Researcher: The target is a DUF1273 family protein from Oscillospiraceae, possibly just one domain of it. The site spans a helical stretch near the N-terminus, the loop before it and the C-terminal tail.

The target sequence is: MTEKAVCFSGHRPEKLPGKGDAGRSETVFIKDLLHTKIEQSIHEGYTKFYSGVARGIDLWAAQAVLDLKEKYPDIKLFCVKPVENQGDNFPEEDRLVYESVISRADSVLCTSTGYSRDCYAVRNRYMVENSEKLIAFVNNYRSGTGQTINYARRTGIMTDITDLSDIDFNMKYRQLEFE

The starting nanobody is: EVQLVESGGGLVQAGDSLRLSCTASGRDVSGHPMAWFRQAPGKEREFVSVIHWRFGYTDYADSVRGRFSISADSAKNTVYLQMNSLKPEDTAVYYCAVREWVFSIRTGRLTPKVHWGQGTQVTVSS

The predicted pose of the binder on its target:
Amino acid sequence: MTEKAVCFSGHRPEKLPGKGDAGRSETVFIKDLLHTKIEQSIHEGYTKFYSGVARGIDLWAAQAVLDLKEKYPDIKLFCVKPVENQGDNFPEEDRLVYESVISRADSVLCTSTGYSRDCYAVRNRYMVENSEKLIAFVNNYRSGTGQTINYARRTGIMTDITDLSDIDFNMKYRQLEFE
Amino acid sequence: EVQLVESGGGLVQAGDSLRLSCTASGRDVSGHPMAWFRQAPGKEREFVSVIHWRFGYTDYADSVRGRFSISADSAKNTVYLQMNSLKPEDTAVYYCAVREWVFSIRTGRLTPKVHWGQGTQVTVSS
Repeated sequence: MTEKAVCFSGHRPEKLPGKGDAGRSETVFIKDLLHTKIEQSIHEGYTKFYSGVARGIDLWAAQAVLDLKEKYPDIKLFCVKPVENQGDNFPEEDRLVYESVISRADSVLCTSTGYSRDCYAVRNRYMVENSEKLIAFVNNYRSGTGQTINYARRTGIMTDITDLSDIDFNMKYRQLEFE
Repeated sequence: EVQLVESGGGLVQAGDSLRLSCTASGRDVSGHPMAWFRQAPGKEREFVSVIHWRFGYTDYADSVRGRFSISADSAKNTVYLQMNSLKPEDTAVYYCAVREWVFSIRTGRLTPKVHWGQGTQVTVSS
């Protein structure tokens, strides 16, 4: 099998620097770096991209993959939902993006028939088990993202972790790394 | 090799408008953030404005907010700075910059790299 896959993990917007506000440089920095890491993965031979399509990092990664299909038409976006009614309670802004992503994805899979306390972990393990690399953006390791990172490490796939708590956003975000 | 050339500077009077252009050559830069900085005599270079058109993001230093407007034309590989209501304190050499991410084989990490233009003089007389 020559096709290689990447999966994503990261926080919901409320737990990120910039809180997902498009007018904040922190949000733009995170989105820019995520886009760049996806493009670098394409150059390294990865063609399949799995997103759990949660609000925040997951959804932004999915959007970046779809945007990059214009330049790299052979890459594929695989959306993996924990339950069928995911997105029903998203704020309207996020729900419109979510619905657009789902409609444009190359594949949509749901890993559980209904809600259970394990449904998110099942979805995350499925993505890791079908991938050769995890790209993760983490601010707090005591989280579902932290659990996914630990699982990826135990599984032995490559991990590309951006620890947002290690970044001084007061300086870097205003100039987007010009200084 | 990316090269940036600024143009549009000159001598104007307080209250006038001026439009600066910065054209990149050597590589398409339309996916990367681009910015204007300025440096007055005896002062350190300071941020003026930034655009990241992919994400619909612009920002301005407080001293120019509401008077200056940044924009880009990706087809021309060019960024613009429209400067309105110019003041003598806007007198400076204006520099264009672009920031890209560069993958380092040695570290396995993405690191920022900034390319700077040569600058264009703007002088605002009272």

Modeller: Numbering is sequential along each chain. Mutated residues are the binder's, and the partners they touch are the target's. Every structure and binding outcome here is a computer model's judgment, not a measurement.

Researcher: Round 1 makes R54I and F55V in CDR2 and W101F in CDR3. R54 touches target H35, and F55 covers V28, K31 and D32. W101 meets F29, L33 and T36 and hydrogen-bonds to D32. Stronger, weaker or unchanged?

Modeller: Predicted much weaker, with no reliable placement. All three side chains shrink, which may cost too much contact with the helix.

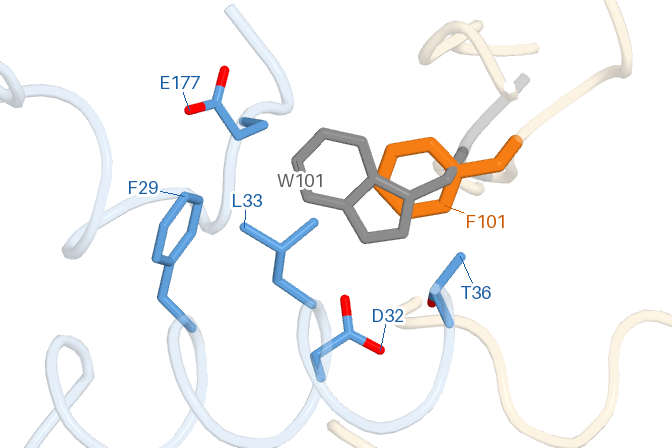
W101F laid onto the earlier pose near target F29, D32, L33 and T36, with the old side chain gray, the new orange and target residues blue. Throughout, dashed lines are the polar contacts of just the one model drawn; the description keeps to bonds found in a majority of the models.

Researcher: Round 2 returns to the start with R54H, A97W, W101R and L110E. In CDR3, A97 touches target F178, and L110 touches T36 and K37. Is the target held less tightly?

Modeller: Yes, far less, the model predicts. The binder shifts: H54 meets F29, W97 reaches E39, R101 pairs with D32, and E110 has no steady partner. Tryptophan may crowd out F178.

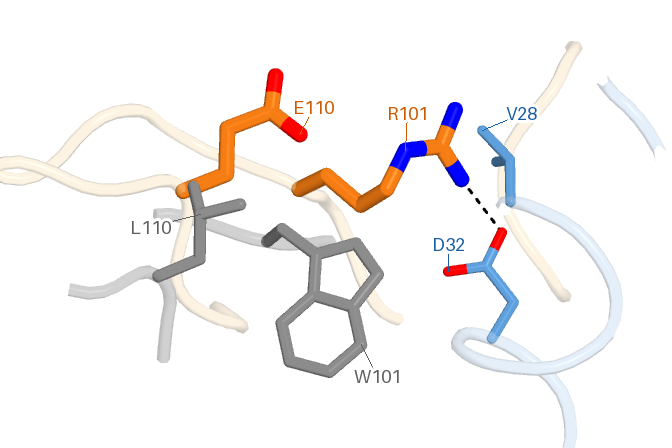
W101R and L110E near target V28 and D32, with the old binder laid onto the new pose.

Researcher: Round 3 tries Y57V, V98W and F103Y. CDR2's Y57 covers target G23, S25 and V28, while CDR3's V98 grazes F178 and F103 meets Q40. Are they tolerated?

Modeller: No, predicted affinity drops sharply. V57 keeps only V28, W98 finds no steady partner, and Y103 stays on Q40. Binder R54 gains a salt bridge to D32, but V50 loses F178. Reduced coverage of the target loop may contribute.

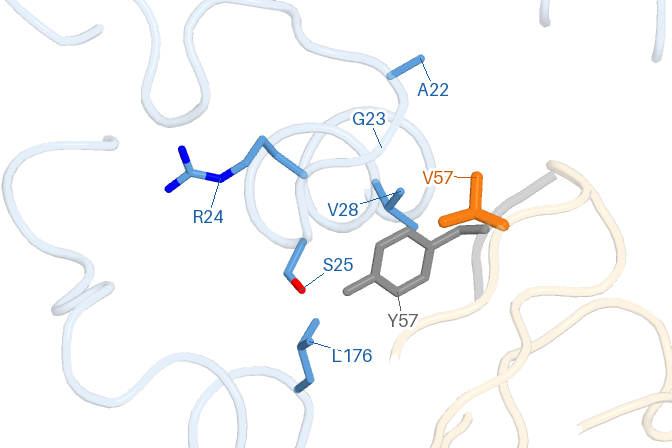
Y57V beside target G23, S25 and V28.

Researcher: Round 4 combines P33R, V50A, Y57V and R99Y. CDR1's P33, CDR2's V50 and CDR3's R99 all touch target F178. R99 also meets E177 and salt-bridges D32. Gain or loss?

Modeller: A large predicted loss, with no dependable pose. Reshaping the pocket around F178 and removing a charge pair could each hurt.

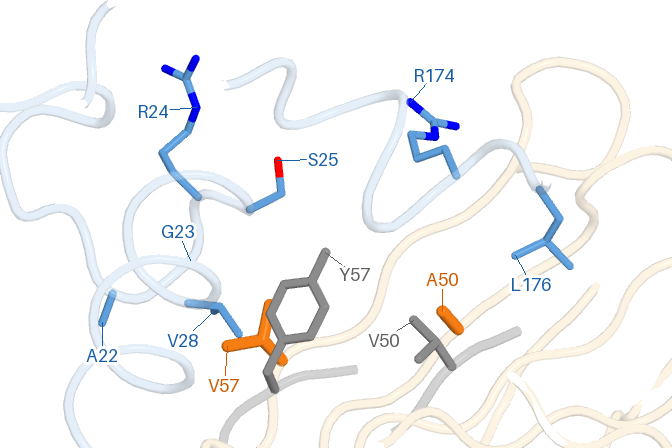
Y57V and V50A near target G23, V28 and L176.

Researcher: Round 5 makes V50G, W101G and L110Q, at positions touching target F178 and the helix around T36. How do you classify it?

Modeller: As a much weaker binder in the prediction, with its position uncertain. The glycines probably leave gaps and loosen the loops. The start remains the current lead.

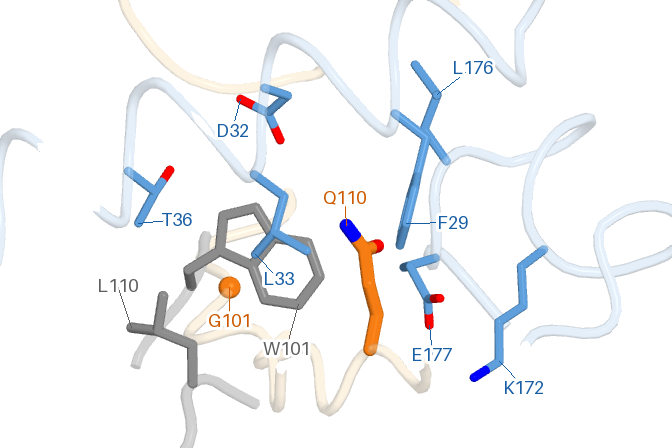
L110Q and W101G laid onto the earlier pose near target F29, L33 and T36.

Researcher: Round 6 brings H52F, F103Y and S104D. CDR2's H52 touches target V28 and hydrogen-bonds to D32, F103 meets Q40, and S104 has no steady contact. Does the grip loosen?

Modeller: No, it is predicted to tighten, making this the current lead. F52 touches V28, D32 and L176, plausibly a nonpolar link between helix and tail. Y103 moves to H43, and D104 stays free. Binder W101 gives up F29, L33 and its bond to D32 for E177 and a bond to T36. No mutation can take sole credit.

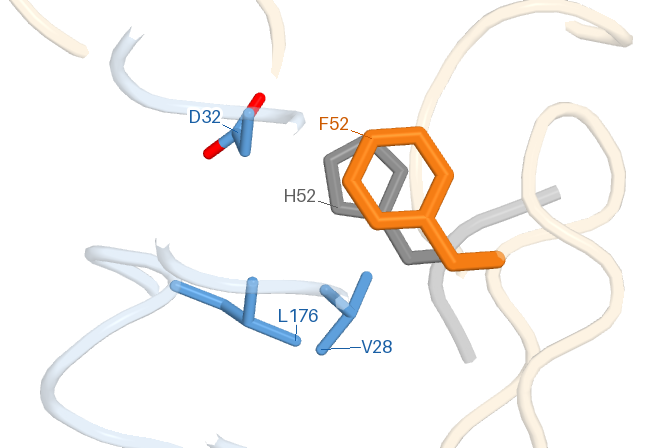
H52F among target V28, D32 and L176.

Researcher: Round 7 adds D28S, F55Y and I105S. Only F55 has steady contacts, with target V28, K31 and D32. Is affinity preserved?

Modeller: Yes, predicted affinity is about unchanged, so the current lead stays. Y55 keeps those partners, presumably because the ring survives. The serines make no steady contact, and framework R45 gains a salt bridge to E179.

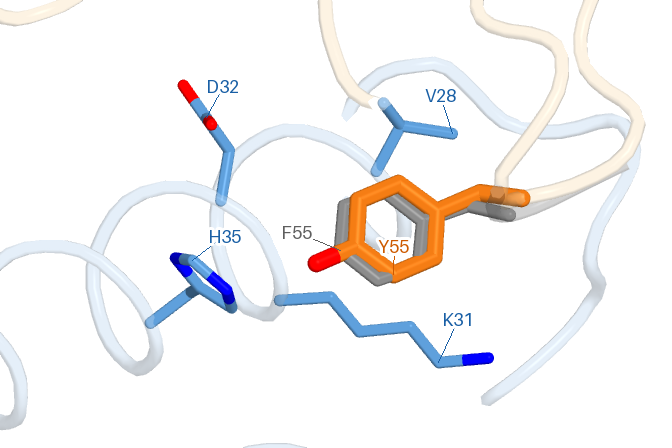
F55Y beside target V28, K31 and D32.

Researcher: Round 8 tests F52L, A97V and R99I. F52 spans target V28, D32 and L176, and A97 meets F178. R99 pairs with D32, touches E177 and F178, and now bonds to L176's backbone. Does binding gain or lose?

Modeller: It loses heavily in the model, and no trustworthy pose emerges. Isoleucine cannot make either of arginine's polar links, which may matter.

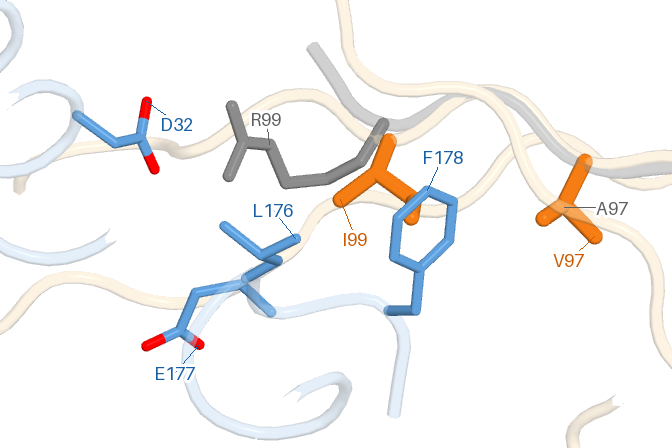
R99I and A97V laid onto the earlier pose near target D32, L176 and F178.

Researcher: Round 9 has P33I, F52W and Y57N. P33 touches target F178, F52 links helix and tail, and Y57 covers G23 through S25, V28 and L176. Stronger, weaker or the same?

Modeller: Far weaker by prediction, with placement unresolved. Tryptophan may overfill its space, while asparagine offers less surface than tyrosine.

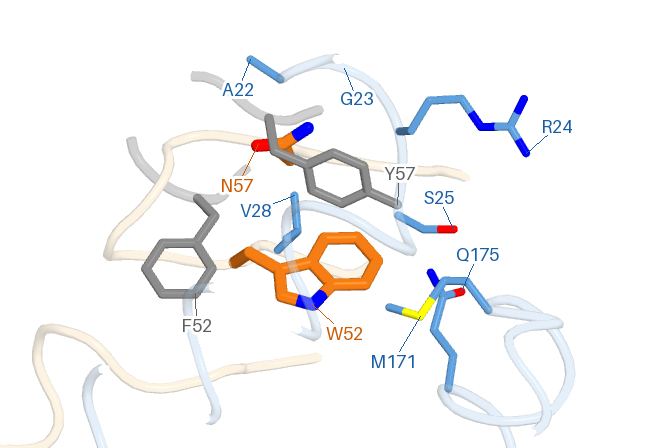
Y57N and F52W near target G23, S25 and V28.

Researcher: Round 10 makes A35L, R54V and F55V. CDR1's A35 touches target F178, R54 hydrogen-bonds to H35, and F55 covers V28, K31 and D32. Is binding less tight?

Modeller: Yes, much less is expected, and the pose is unreliable. Leucine could crowd F178, and the valines may fall short of the helix.

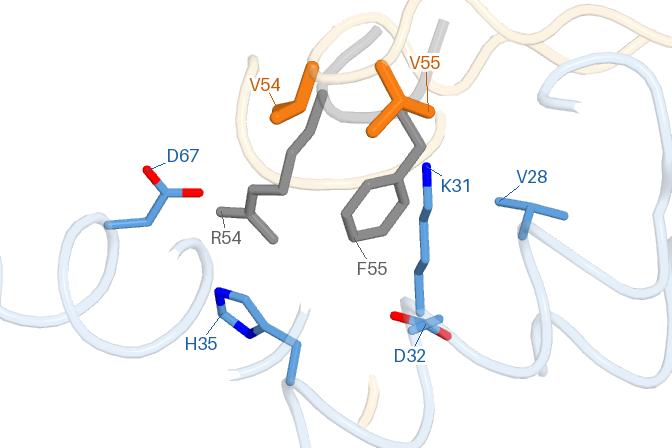
F55V and R54V laid onto the earlier pose near target V28, K31, D32 and H35.

Researcher: Round 11 combines F52L, R99Y, W101N and Y103E. F52 and R99 both reach target D32 and L176, W101 meets T36 and E177, and Y103 meets H43. Can the interface tolerate that?

Modeller: No, computed affinity falls steeply and the pose changes. L52 meets Y173 and Y99 meets L176, while N101 and E103 lack steady partners. Losing the D32 salt bridge may contribute.

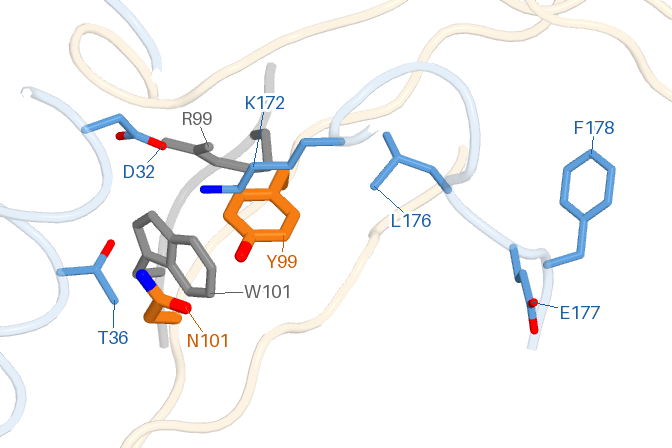
R99Y and W101N near target D32, T36, L176 and E177.

Researcher: Round 12 tries V29I, G31T, F55Y and W101Y. The two CDR1 positions have no steady contacts. F55 covers target V28, K31 and D32, and W101 touches E177 and bonds to T36. A gain or a loss?

Modeller: A predicted gain, and this becomes the current lead. Y101 touches T36 and hydrogen-bonds to E177, Y55 keeps its partners, and I29 and T31 stay free. The new bond may help, though indirect CDR1 effects are possible.

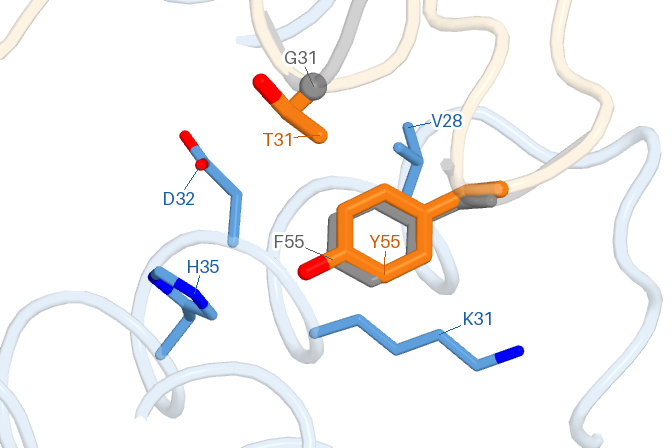
F55Y and G31T, with target V28, K31, D32 and H35.

Researcher: Round 13 makes F52A, R54K and Y103F. F52 touches target V28, D32 and L176, R54 bonds to H35, and Y103 meets H43. Which way does it go?

Modeller: Toward much weaker predicted binding. A52 only brushes V28 and L176, K54 turns to pair with D67, and F103 keeps H43. Binder D59 gains contact with R174, but that seems not to offset the missing ring at 52.

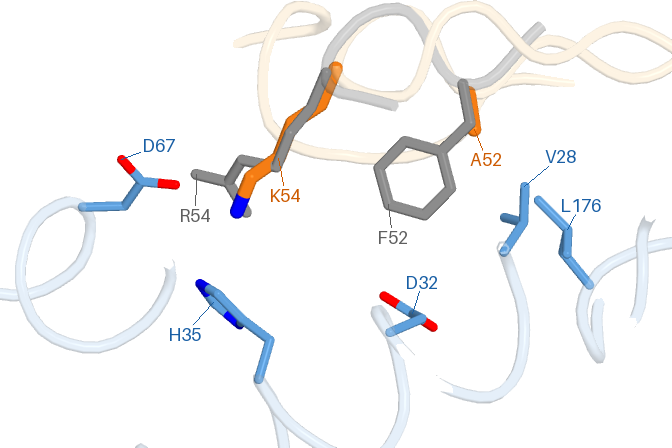
F52A and R54K near target V28, H35, D67 and L176.

Researcher: Round 14 brings Y57D, R99F, Y103H and R109Q. Y57 covers the target loop, R99 pairs with D32, Y103 meets H43, and R109 grazes Q40. Is the hold weaker?

Modeller: Yes, far weaker in the prediction, with no convincing placement. Removing two arginines and adding aspartate probably suits this acidic site poorly.

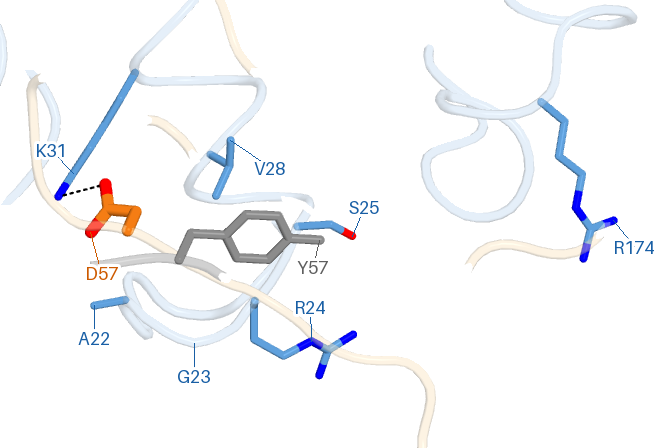
Y57D near target G23, R24, S25 and V28.

Researcher: Round 15 tests P33S, A97Y and L110F. P33 and A97 flank target F178. L110 touches T36, E39, Q40 and H43, with a backbone bond to Q40. Does affinity survive?

Modeller: No, a large drop is predicted and the pose is uncertain. Tyrosine at 97 may occupy space that F178 needs.

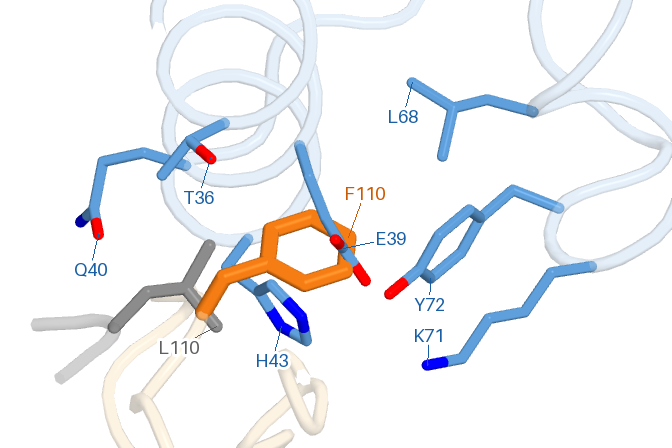
L110F laid onto the earlier pose near target T36, E39, Q40 and H43.

Researcher: Round 16 has W53L, Y101R and L110I. CDR2's W53 has no steady partner, Y101 touches target T36 and bonds to E177, and L110 lies along T36, E39, Q40 and H43. Gain or loss?

Modeller: A gain in predicted binding, giving a new current lead. R101 touches T36 and salt-bridges both D32 and E177, plausibly tying helix to tail. I110 meets L33, T36 and K37, while L53 stays free. Binder Y55 bonds to K31's backbone, Y103 returns to Q40, and G108 loses its bond to Q40. Arginine at 101 also appears in round 2, so its value likely depends on the accompanying mutations.

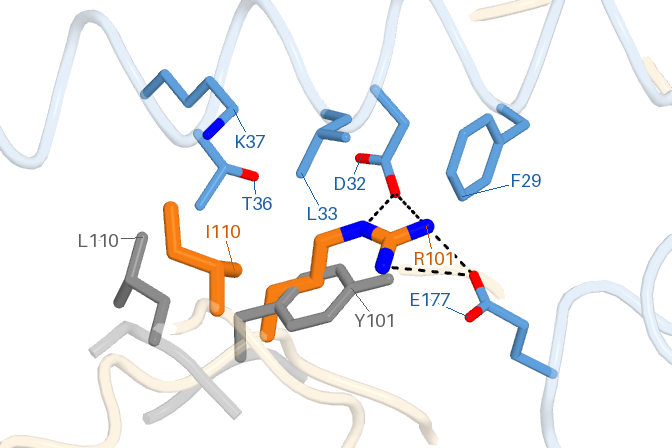
L110I and Y101R near target D32, L33, T36, K37 and E177, with the old binder laid onto the new pose.

Researcher: Round 17 makes D59N, Y103E and V114R. CDR2's D59 salt-bridges target R174, Y103 meets Q40, and CDR3's V114 touches F178. Stronger, weaker or unchanged?

Modeller: Predicted much weaker, without a reliable pose. Losing a charge pair and putting a charge beside F178 are both plausible causes.

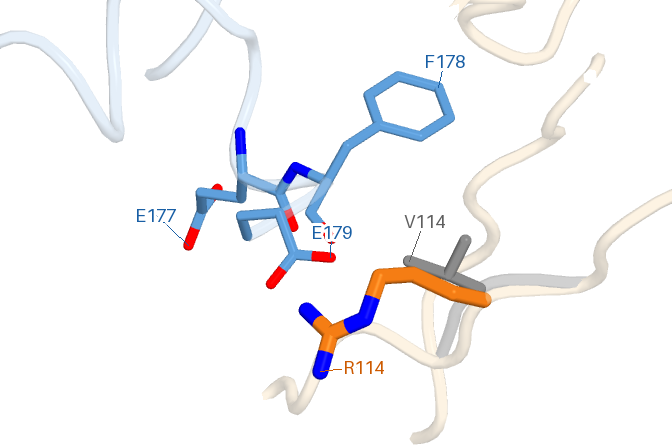
V114R laid onto the earlier pose near target E177, F178 and E179.

Researcher: Which design is best overall?

Modeller: The one from round 16, with a confidently modelled interface and far better predicted binding than the start. It carries V29I, G31T, H52F, W53L, F55Y, W101R, F103Y, S104D and L110I.

Its sequence is: EVQLVESGGGLVQAGDSLRLSCTASGRDISTHPMAWFRQAPGKEREFVSVIFLRYGYTDYADSVRGRFSISADSAKNTVYLQMNSLKPEDTAVYYCAVRERVYDIRTGRITPKVHWGQGTQVTVSS

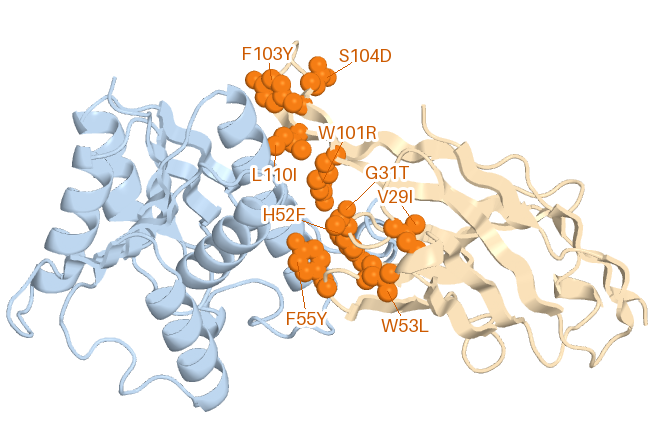
The final complex, with the target pale blue, the binder pale orange and side chains that differ from the start as orange spheres.

Researcher: What does this target want from a binder?

Modeller: The mutations come in groups, so individual preferences are inferences. The predictions favor a nonpolar pocket for target F178, lined by binder P33, A35, F37, V50, A97 and V114. They favor arginines at 99 and 101 against acidic D32, with R101 also reaching E177, and aspartate at 59 against R174.

Around target V28, they favor phenylalanine at 52, phenylalanine or tyrosine at 55, and tyrosine at 57. Farther along the helix, binder R54 meets H35, an aromatic at 103 meets Q40, and an aliphatic residue at 110 covers T36.

Avoid adding bulk or charge to the F178 pocket, trimming the rings at 52, 55 and 57, or replacing R99. Every variant doing any of these is predicted to bind far more weakly.